# Nanobody substitutions against a YCII-related domain-containing protein

The target is a YCII-related domain-containing protein from an unclassified Novosphingobium.

Target sequence: MGKYVMVVQSAAVPGKEAEYRDWYDAVHFHEICAIPGITGGRRLEPTGVAMGGDGPQSLVLYEIEADDPGAVMAEMAARSADGRITRSEFMDRSQSKLWIYADREMEG

Starting nanobody, numbered sequentially along the chain: EVQLVESGGGQVETGGSLRLSCQASGSTSSITAMAWFRQRPGKEREFVATILLQRPFITYGSSVKGRFTISRDNAKSTVYLQMNSLKPEDTAVYYCYAALGSTESWGQGTQVTVSS

A model of the two together, with the target as the first chain:
């Protein structure tokens, strides 16, 4: 059983930021958190403090406890295909990116 | 294509209870989730509670967890928000929300006022 973080960046279609936020808060975040292996998450927004350019409009970190993080990804794809994870017309899909990271053990 | 009508708002003293109702009409079979939001004076609208319909899953905003309960009837066209142990900071307009796949519907809101 390992621990991972799924890093999701996304953005709203321009002009639909409030609709996207409300949908994400009420629907999407909870659909994702219902996936076995995802134990919670944090919805984050930029503060305006940055170096090297602006960060994404929306950032979510989902915590994963699973034997295989690839299985979490596969389940998410399956639920998207069968409608258990819904779509939003307010999401700009060209801005959506997702990575899974493992903790790097550091000696301190 | 879905209309939402809230009811049950009103004025109540601190520590009291209210039960909000939201009745959906129209293409209700398209609804994938129902939720409550609220807008406190001078604040942006914020999430309160949701219930997912395709795989029943219920969750709450941290400020109401343990005090509020979302539920729905067997027909799945009405959701409720039972609000207990009310505080003055719960004063807000409460909005019913429904997700319909790629779109959403909002109620007109019902005022809840909690007096000290």
């Amino acid at each position: 059983m390992g621990k991972y973080v799924m890093v999701v960046q996304s953005a709203a279609v321009p002009g639909k930021e409030a609709e996207y936020r409300d949908w994400y808060d009420a629907v999407h975040f909870h659909e994702i958190c219902a996936i076995p292996g995802i134990t919670g998450g944090r919805r984050l927004e930029p503060t305006g403090v940055a170096m090297g350019g602006d960060g994404p409009q929306s950032l979510v970190l989902y915590e994963i406890e699973a034997d295989d993080p690839g299985a979490v990804m596969a389940e998410m794809a399956a639920r998207s295909a069968d409608g258990r994870i819904t779509r939003s017309e307010f999401m700009d899909r060209s801005q959506s990116k997702l990575w899974i990271y493992a903790d790097r053990e550091m000696e301190g | 294509e879905v209309q939402l009508v809230e009811s049950g708002g009103g004025q109540v003293e601190t520590g009291g209870s209210l039960r909000l109702s939201c009745q959906a009409s129209g293409s209700t079979s398209s609804i994938t989730a129902m939720a409550w939001f609220r807008q406190r004076p001078g604040k942006e609208r914020e999430f309160v509670a949701t219930i997912l319909l395709q795989r029943p899953f219920i969750t709450y905003g941290s400020s109401v967890k343990g005090r509020f309960t979302i539920s729905r009837d067997n027909a799945k066209s009405t959701v409720y928000l039972q609000m207990n142990s009310l505080k003055p900071e719960d004063t807000a307009v409460y909005y019913c929300y429904a997700a319909l796949g790629s779109t959403e519907s909002w109620g007109q809101g019902t005022q809840v006022t909690v007096s000290s």

All structures and binding effects described here are computed predictions, and none has been measured.

## 1. E104A

According to the prediction, E104A makes the binder better at holding the target than its parent, the best design so far (here the starting nanobody). Glu104 in CDR3 lies against target Phe90, whereas alanine makes no persistent contact. Elsewhere, binder Thr59 gains a hydrogen bond to target His30. Removing a bulky, charged side chain from beside an aromatic ring may be worth more than the lost contact. Ala104 is carried forward.

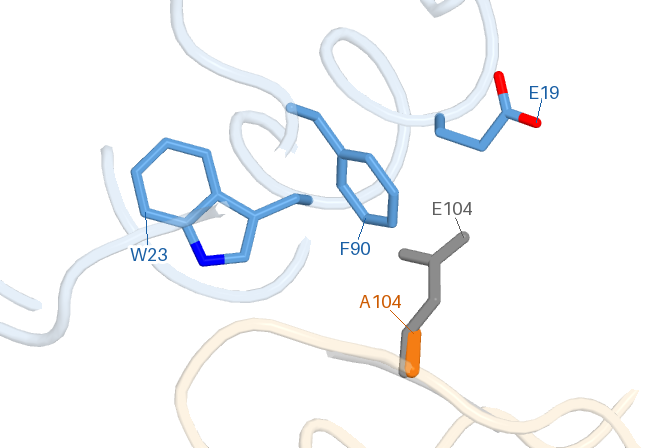
E104A beside target Glu19, Trp23 and Phe90, with the old side chain in gray, the new one in orange and target residues in blue. The close-ups each come from a single predicted structure, whose polar contacts are dashed; only those that persist from model to model count as bonds in the text.

## 2. T32R+A99K

The T32R+A99K variant is predicted to be a much weaker binder than the parent. In the parent, Thr32 in CDR1 rests against target Thr86, and Ala99 in CDR3 grazes target Val27. The variant cannot be placed reliably on the target. Long, positively charged side chains may suit these uncharged partners poorly, but the two effects cannot be separated. The parent is kept.

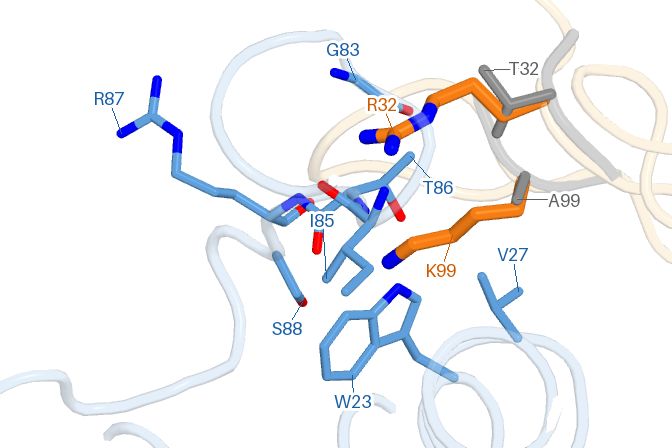
T32R+A99K laid onto the parent's pose, near target Trp23, Val27, Thr86 and Arg87.

## 3. Q54G

Computationally, the binder carrying Q54G binds comparably to the parent. Gln54 in CDR2 only brushes the target loop at Gly83 and Arg84, and glycine makes no lasting contact. The side chain appears to contribute little in this design. Gln54 stays.

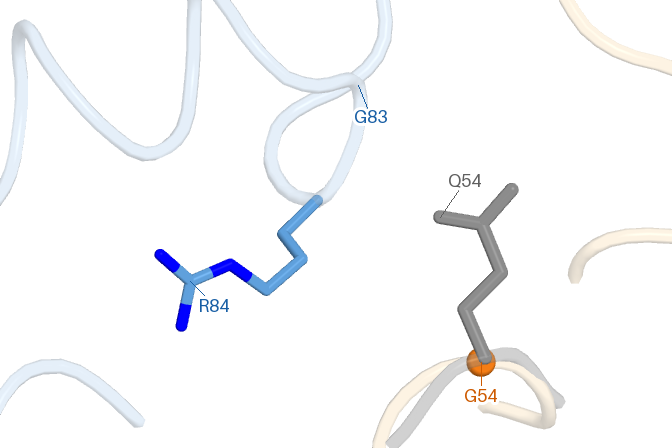
Q54G near target Gly83 and Arg84.

## 4. A99F

A99F is predicted to improve the binder's hold on the target. Where Ala99 in CDR3 only just reaches target Val27, phenylalanine nestles against target Trp23, Val27 and Thr86. Binder Tyr97 also gains contact with target Asp22, although the hydrogen bond from binder Thr59 to target His30 is lost. The ring probably buries a largely nonpolar patch that alanine is too short to cover. Phe99 is carried forward.

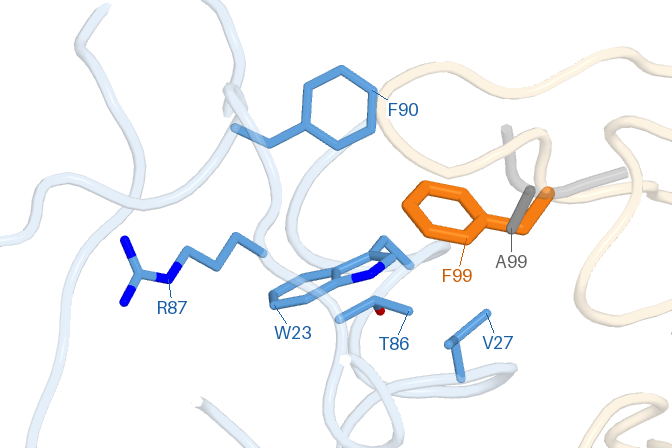
A99F among target Trp23, Val27, Thr86, Arg87 and Phe90.

## 5. T32S+A35V

Built from the new parent, T32S+A35V is expected to be by far the weaker binder. In the parent, CDR1 residues Thr32 and Ala35 lightly touch target Thr86 and Ala26, respectively. No dependable binding geometry emerges for the variant. Branched valine may crowd the target helix at Ala26, or the methyl group that serine lacks may matter. Neither substitution is tested alone, and neither is kept.

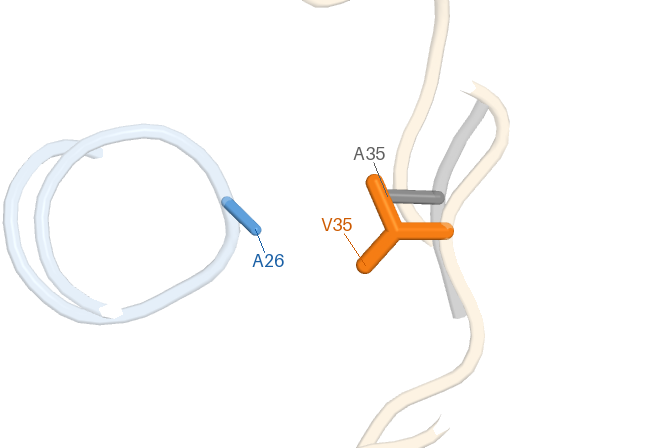
A35V, from the T32S+A35V design, beside target Ala26.

## 6. T50Y

In the computed comparison, T50Y binds very unfavorably relative to the parent. Thr50 in CDR2 hydrogen-bonds to the backbone of target Ala26 and sits against target His30. With tyrosine, the position of the binder becomes uncertain. Both residues carry a hydroxyl, but tyrosine holds it at the far end of a ring, which probably cannot fit so close to the helix. Thr50 stays.

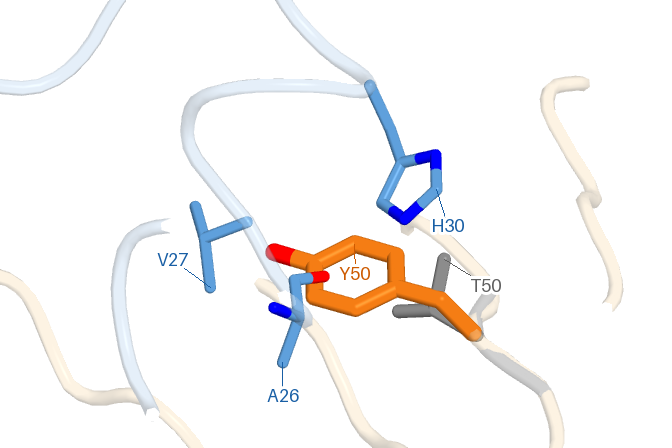
T50Y laid onto the parent's pose, with target Ala26, Val27 and His30.

## 7. Y97R

According to the prediction, Y97R makes the binder no better or worse at holding the target. Tyr97 in CDR3 contacts target Asp22 and Ala26. Arginine keeps only Asp22, forming a salt bridge with it, and the binder shifts on the target.

Binder Arg45 loses its own salt bridge to Asp22, while binder Arg55 gains one to target Glu31. Binder Phe37 leaves target Asp25, binder Thr50 trades packing with target His30 for Ala26, and binder Leu52 reaches target Val27. These gains and losses seem to cancel, and the parent is kept.

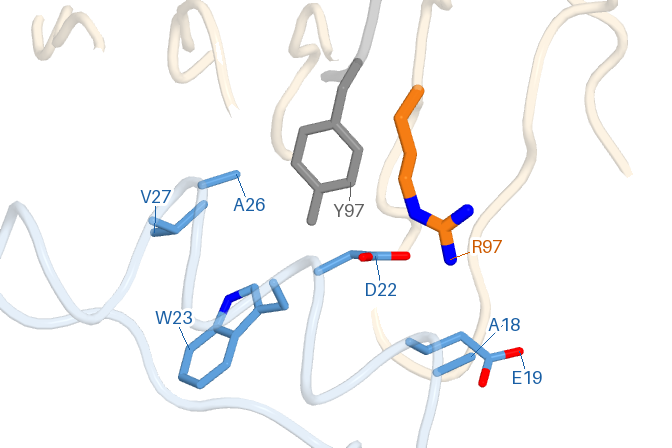
Y97R near target Glu19, Asp22, Trp23 and Ala26.

## 8. T50S+F57K

The T50S+F57K variant is modelled as a far weaker binder than the parent. Both positions lie in CDR2: Thr50 bonds to the backbone of target Ala26 and adjoins target His30, while Phe57 covers target His30 and Ala34. The variant yields no trustworthy complex. Serine retains a hydroxyl but loses a methyl group, and lysine replaces a nonpolar ring with a charged chain. Either could weaken packing around His30, and both are discarded.

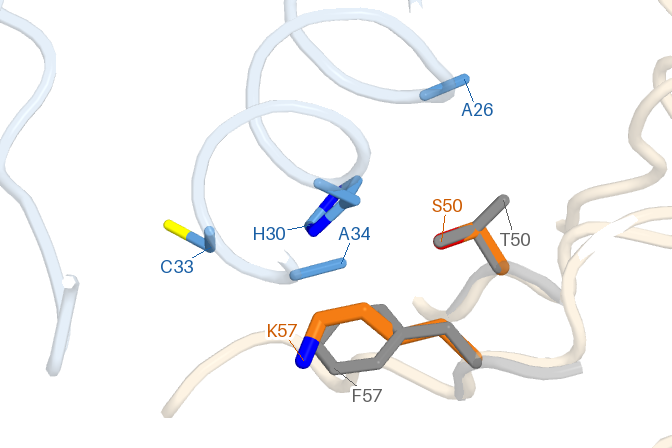
T50S+F57K laid onto the parent's pose, with target Ala26, His30, Cys33 and Ala34.

## 9. L100Y+S102T

Computationally, the binder carrying L100Y+S102T binds much more favorably than the parent. At CDR3 position 100, neither leucine nor tyrosine holds a consistent target contact. Ser102 merely skims the target loop from Arg87 to Phe90. Thr102 instead settles against Arg87 and Ser88 and hydrogen-bonds to Glu89, both backbone to backbone and through a further bond. Binder Thr103 also gains a hydrogen bond to target Glu89, while binder Phe99 loses contact with target Thr86.

Threonine's branched side chain may favor a backbone shape that pairs with this loop. The new contacts center on position 102, but an indirect contribution from Tyr100 cannot be excluded. Both substitutions are carried forward.

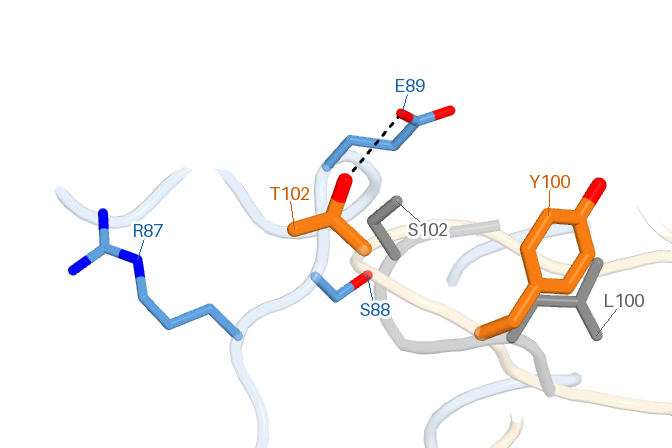
L100Y+S102T alongside target Arg87, Ser88 and Glu89.

## 10. R55D+P56N+T103R

The prediction has R55D+P56N+T103R holding the target better than the parent does. In CDR2, Arg55 lies against target Arg84, bringing two positive charges together, whereas Asp55 makes only glancing contact with target Ala34 and Arg79. Neither proline nor asparagine at position 56 engages the target. In CDR3, Thr103 packs against and hydrogen-bonds to target Glu89, and Arg103 replaces this with a salt bridge. Binder Phe57 also gains contact with target Cys33.

Relieving a repulsion and adding a charge pair are both plausible benefits, although their shares are unknown. All three substitutions are carried forward.

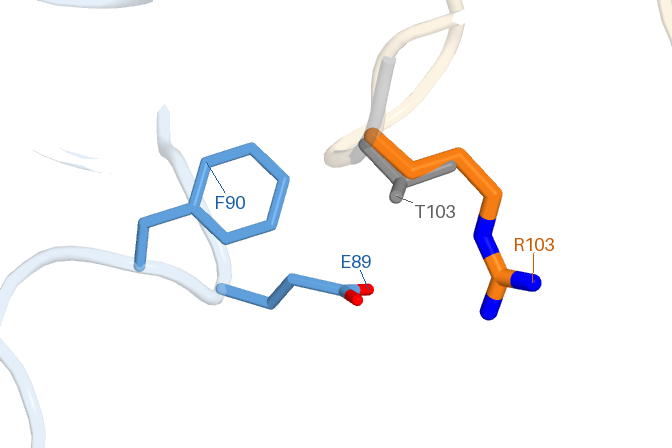
T103R, from the R55D+P56N+T103R design, with target Glu89 and Phe90.

## 11. A33W

The A33W variant is predicted to be much the weaker binder. Ala33 in CDR1 fits against target Val27, and with tryptophan no reliable arrangement of the two proteins is found. A site where a methyl group already meets the target helix probably has no room for an indole ring. Ala33 stays.

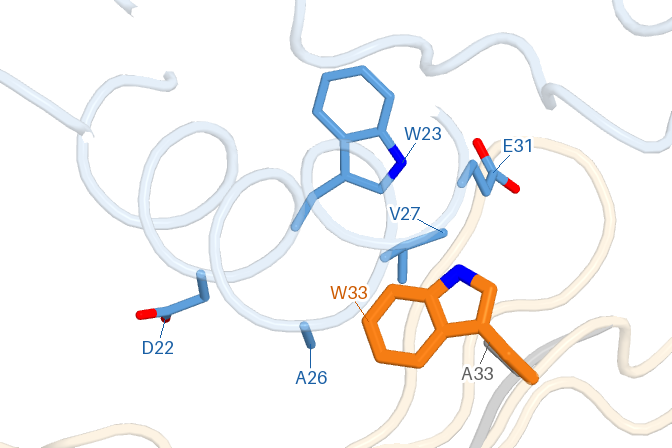
A33W laid onto the parent's pose, near target Trp23, Ala26, Val27 and Glu31.

## 12. A104I

In the calculation, A104I binds unfavorably compared with the parent. Ala104 in CDR3 has only marginal contact with target Phe90, whereas isoleucine presses against the ring. Binder Tyr97 meanwhile exchanges its contact with target Asp22 for one with Val27. Glutamate and isoleucine both reach Phe90, yet both fare worse than alanine, which suggests that bulk here is unhelpful whether charged or nonpolar. Ala104 stays.

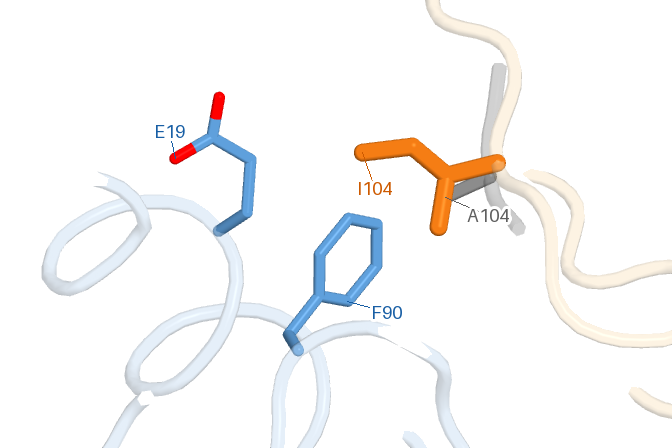
A104I beside target Glu19 and Phe90.

## 13. F57L

According to the prediction, F57L leaves the binder's hold on the target about the same. Phe57 in CDR2 rests on target Cys33 and Ala34, while the smaller leucine only skirts target His30 and Ala34. Binder Leu52 gains contact with target Val27, which may compensate. An aromatic ring does not appear essential here when the replacement is also hydrophobic. Phe57 is retained.

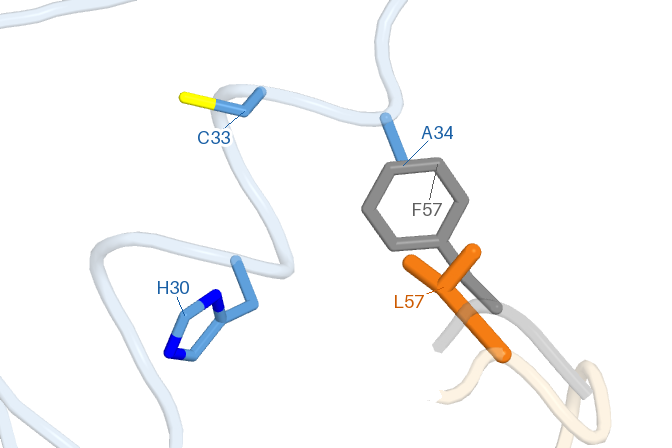
F57L near target His30, Cys33 and Ala34.

## 14. G101E

The G101E variant is expected to be neither a stronger nor a weaker binder than the parent. At this CDR3 position, glycine and glutamate alike make only slight contact with target Arg87. No salt bridge forms despite the opposite charges, so the added side chain probably remains in solvent. Gly101 stays.

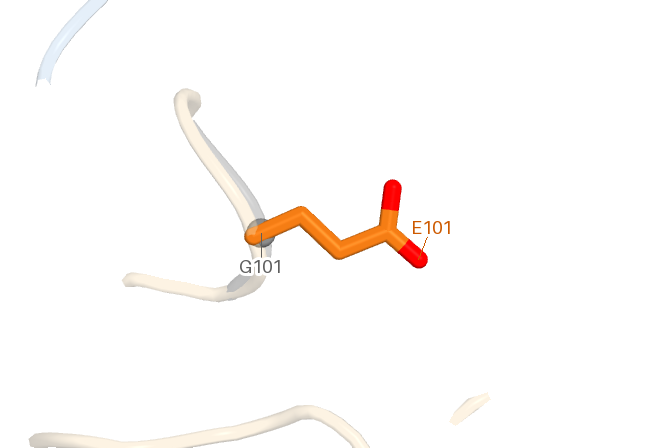
G101E, with no target residue close enough to be drawn.

## 15. T32D+F99W

Computationally, the binder carrying T32D+F99W binds far less favorably than the parent. Thr32 in CDR1 contacts target Thr86, but aspartate has no stable partner. Phe99 in CDR3 is surrounded by target Trp23, Val27, Thr86 and Ser88, whereas tryptophan lies against target His30 in a displaced complex. Binder Arg45 and Tyr97 lose their interactions with target Asp22, and binder Thr102 no longer packs against target Ser88.

Tryptophan may be too large for the site that phenylalanine fills. However, every design that alters Thr32 is predicted to bind much worse, always with a second substitution, so the cause remains open. The parent is kept.

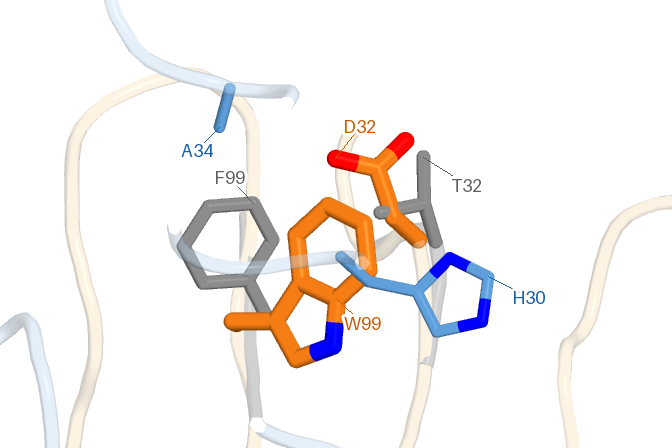
T32D+F99W with the parent laid onto the new pose, near target His30 and Ala34.

## 16. T59Y

T59Y is predicted to make the binder worse at holding the target. In this parent, Thr59 in CDR2 both touches and hydrogen-bonds to target His30. Tyrosine keeps the packing but not the bond, and binder Phe57 loses contact with target Cys33. The shorter side chain probably places its hydroxyl better and crowds its neighbor less. Thr59 stays.

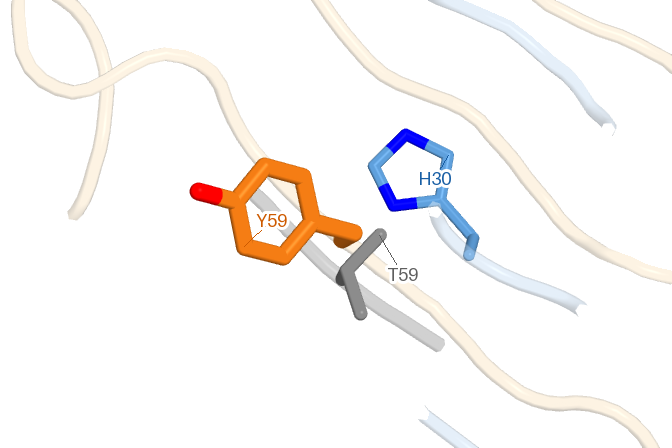
T59Y beside target His30.

## Final design

Design 10 is the best overall, carrying R55D+P56N+A99F+L100Y+S102T+T103R+E104A. It is predicted to bind far better than the starting nanobody, and its interface is modelled with confidence.

Final sequence: EVQLVESGGGQVETGGSLRLSCQASGSTSSITAMAWFRQRPGKEREFVATILLQDNFITYGSSVKGRFTISRDNAKSTVYLQMNSLKPEDTAVYYCYAFYGTRASWGQGTQVTVSS

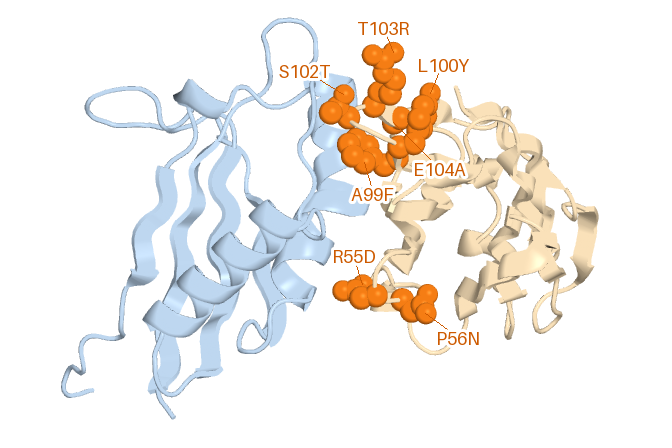
The whole final complex, with the target in pale blue, the binder in pale orange and side chains that differ from the start as orange spheres.

## What the predictions favor

Along the target's helical surface from Asp22 to Ala34, the predictions favor a close fit. Binder Phe99 covers target Trp23 and Val27 and extends to Thr86 and Ser88. Small side chains suit the neighboring binder positions: alanine at 33 against target Val27, and threonine at 50 and 59, hydrogen-bonding to the target's Ala26 backbone and His30, respectively. Binder position 57 accepts either phenylalanine or leucine near target Ala34. Framework residues Phe37, Arg45, Phe47 and Trp106 also meet this surface, although their roles are untested.

At the target loop from Arg87 to Phe90, the favored design pairs polar groups with Glu89, through hydrogen bonds from binder Thr102 and a salt bridge from binder Arg103. It keeps binder position 104 small beside target Phe90 and removes the arginine at binder position 55 that faces target Arg84. The support for positions 55, 102 and 103 comes from combined substitutions.

The predictions argue against large aromatic residues at binder positions 33, 50 and 59 and against bulk at 104. Changing binder Thr32, enlarging Ala35, or placing lysine at 57 or lysine or tryptophan at 99 also warrants caution, although each is tested only in combination.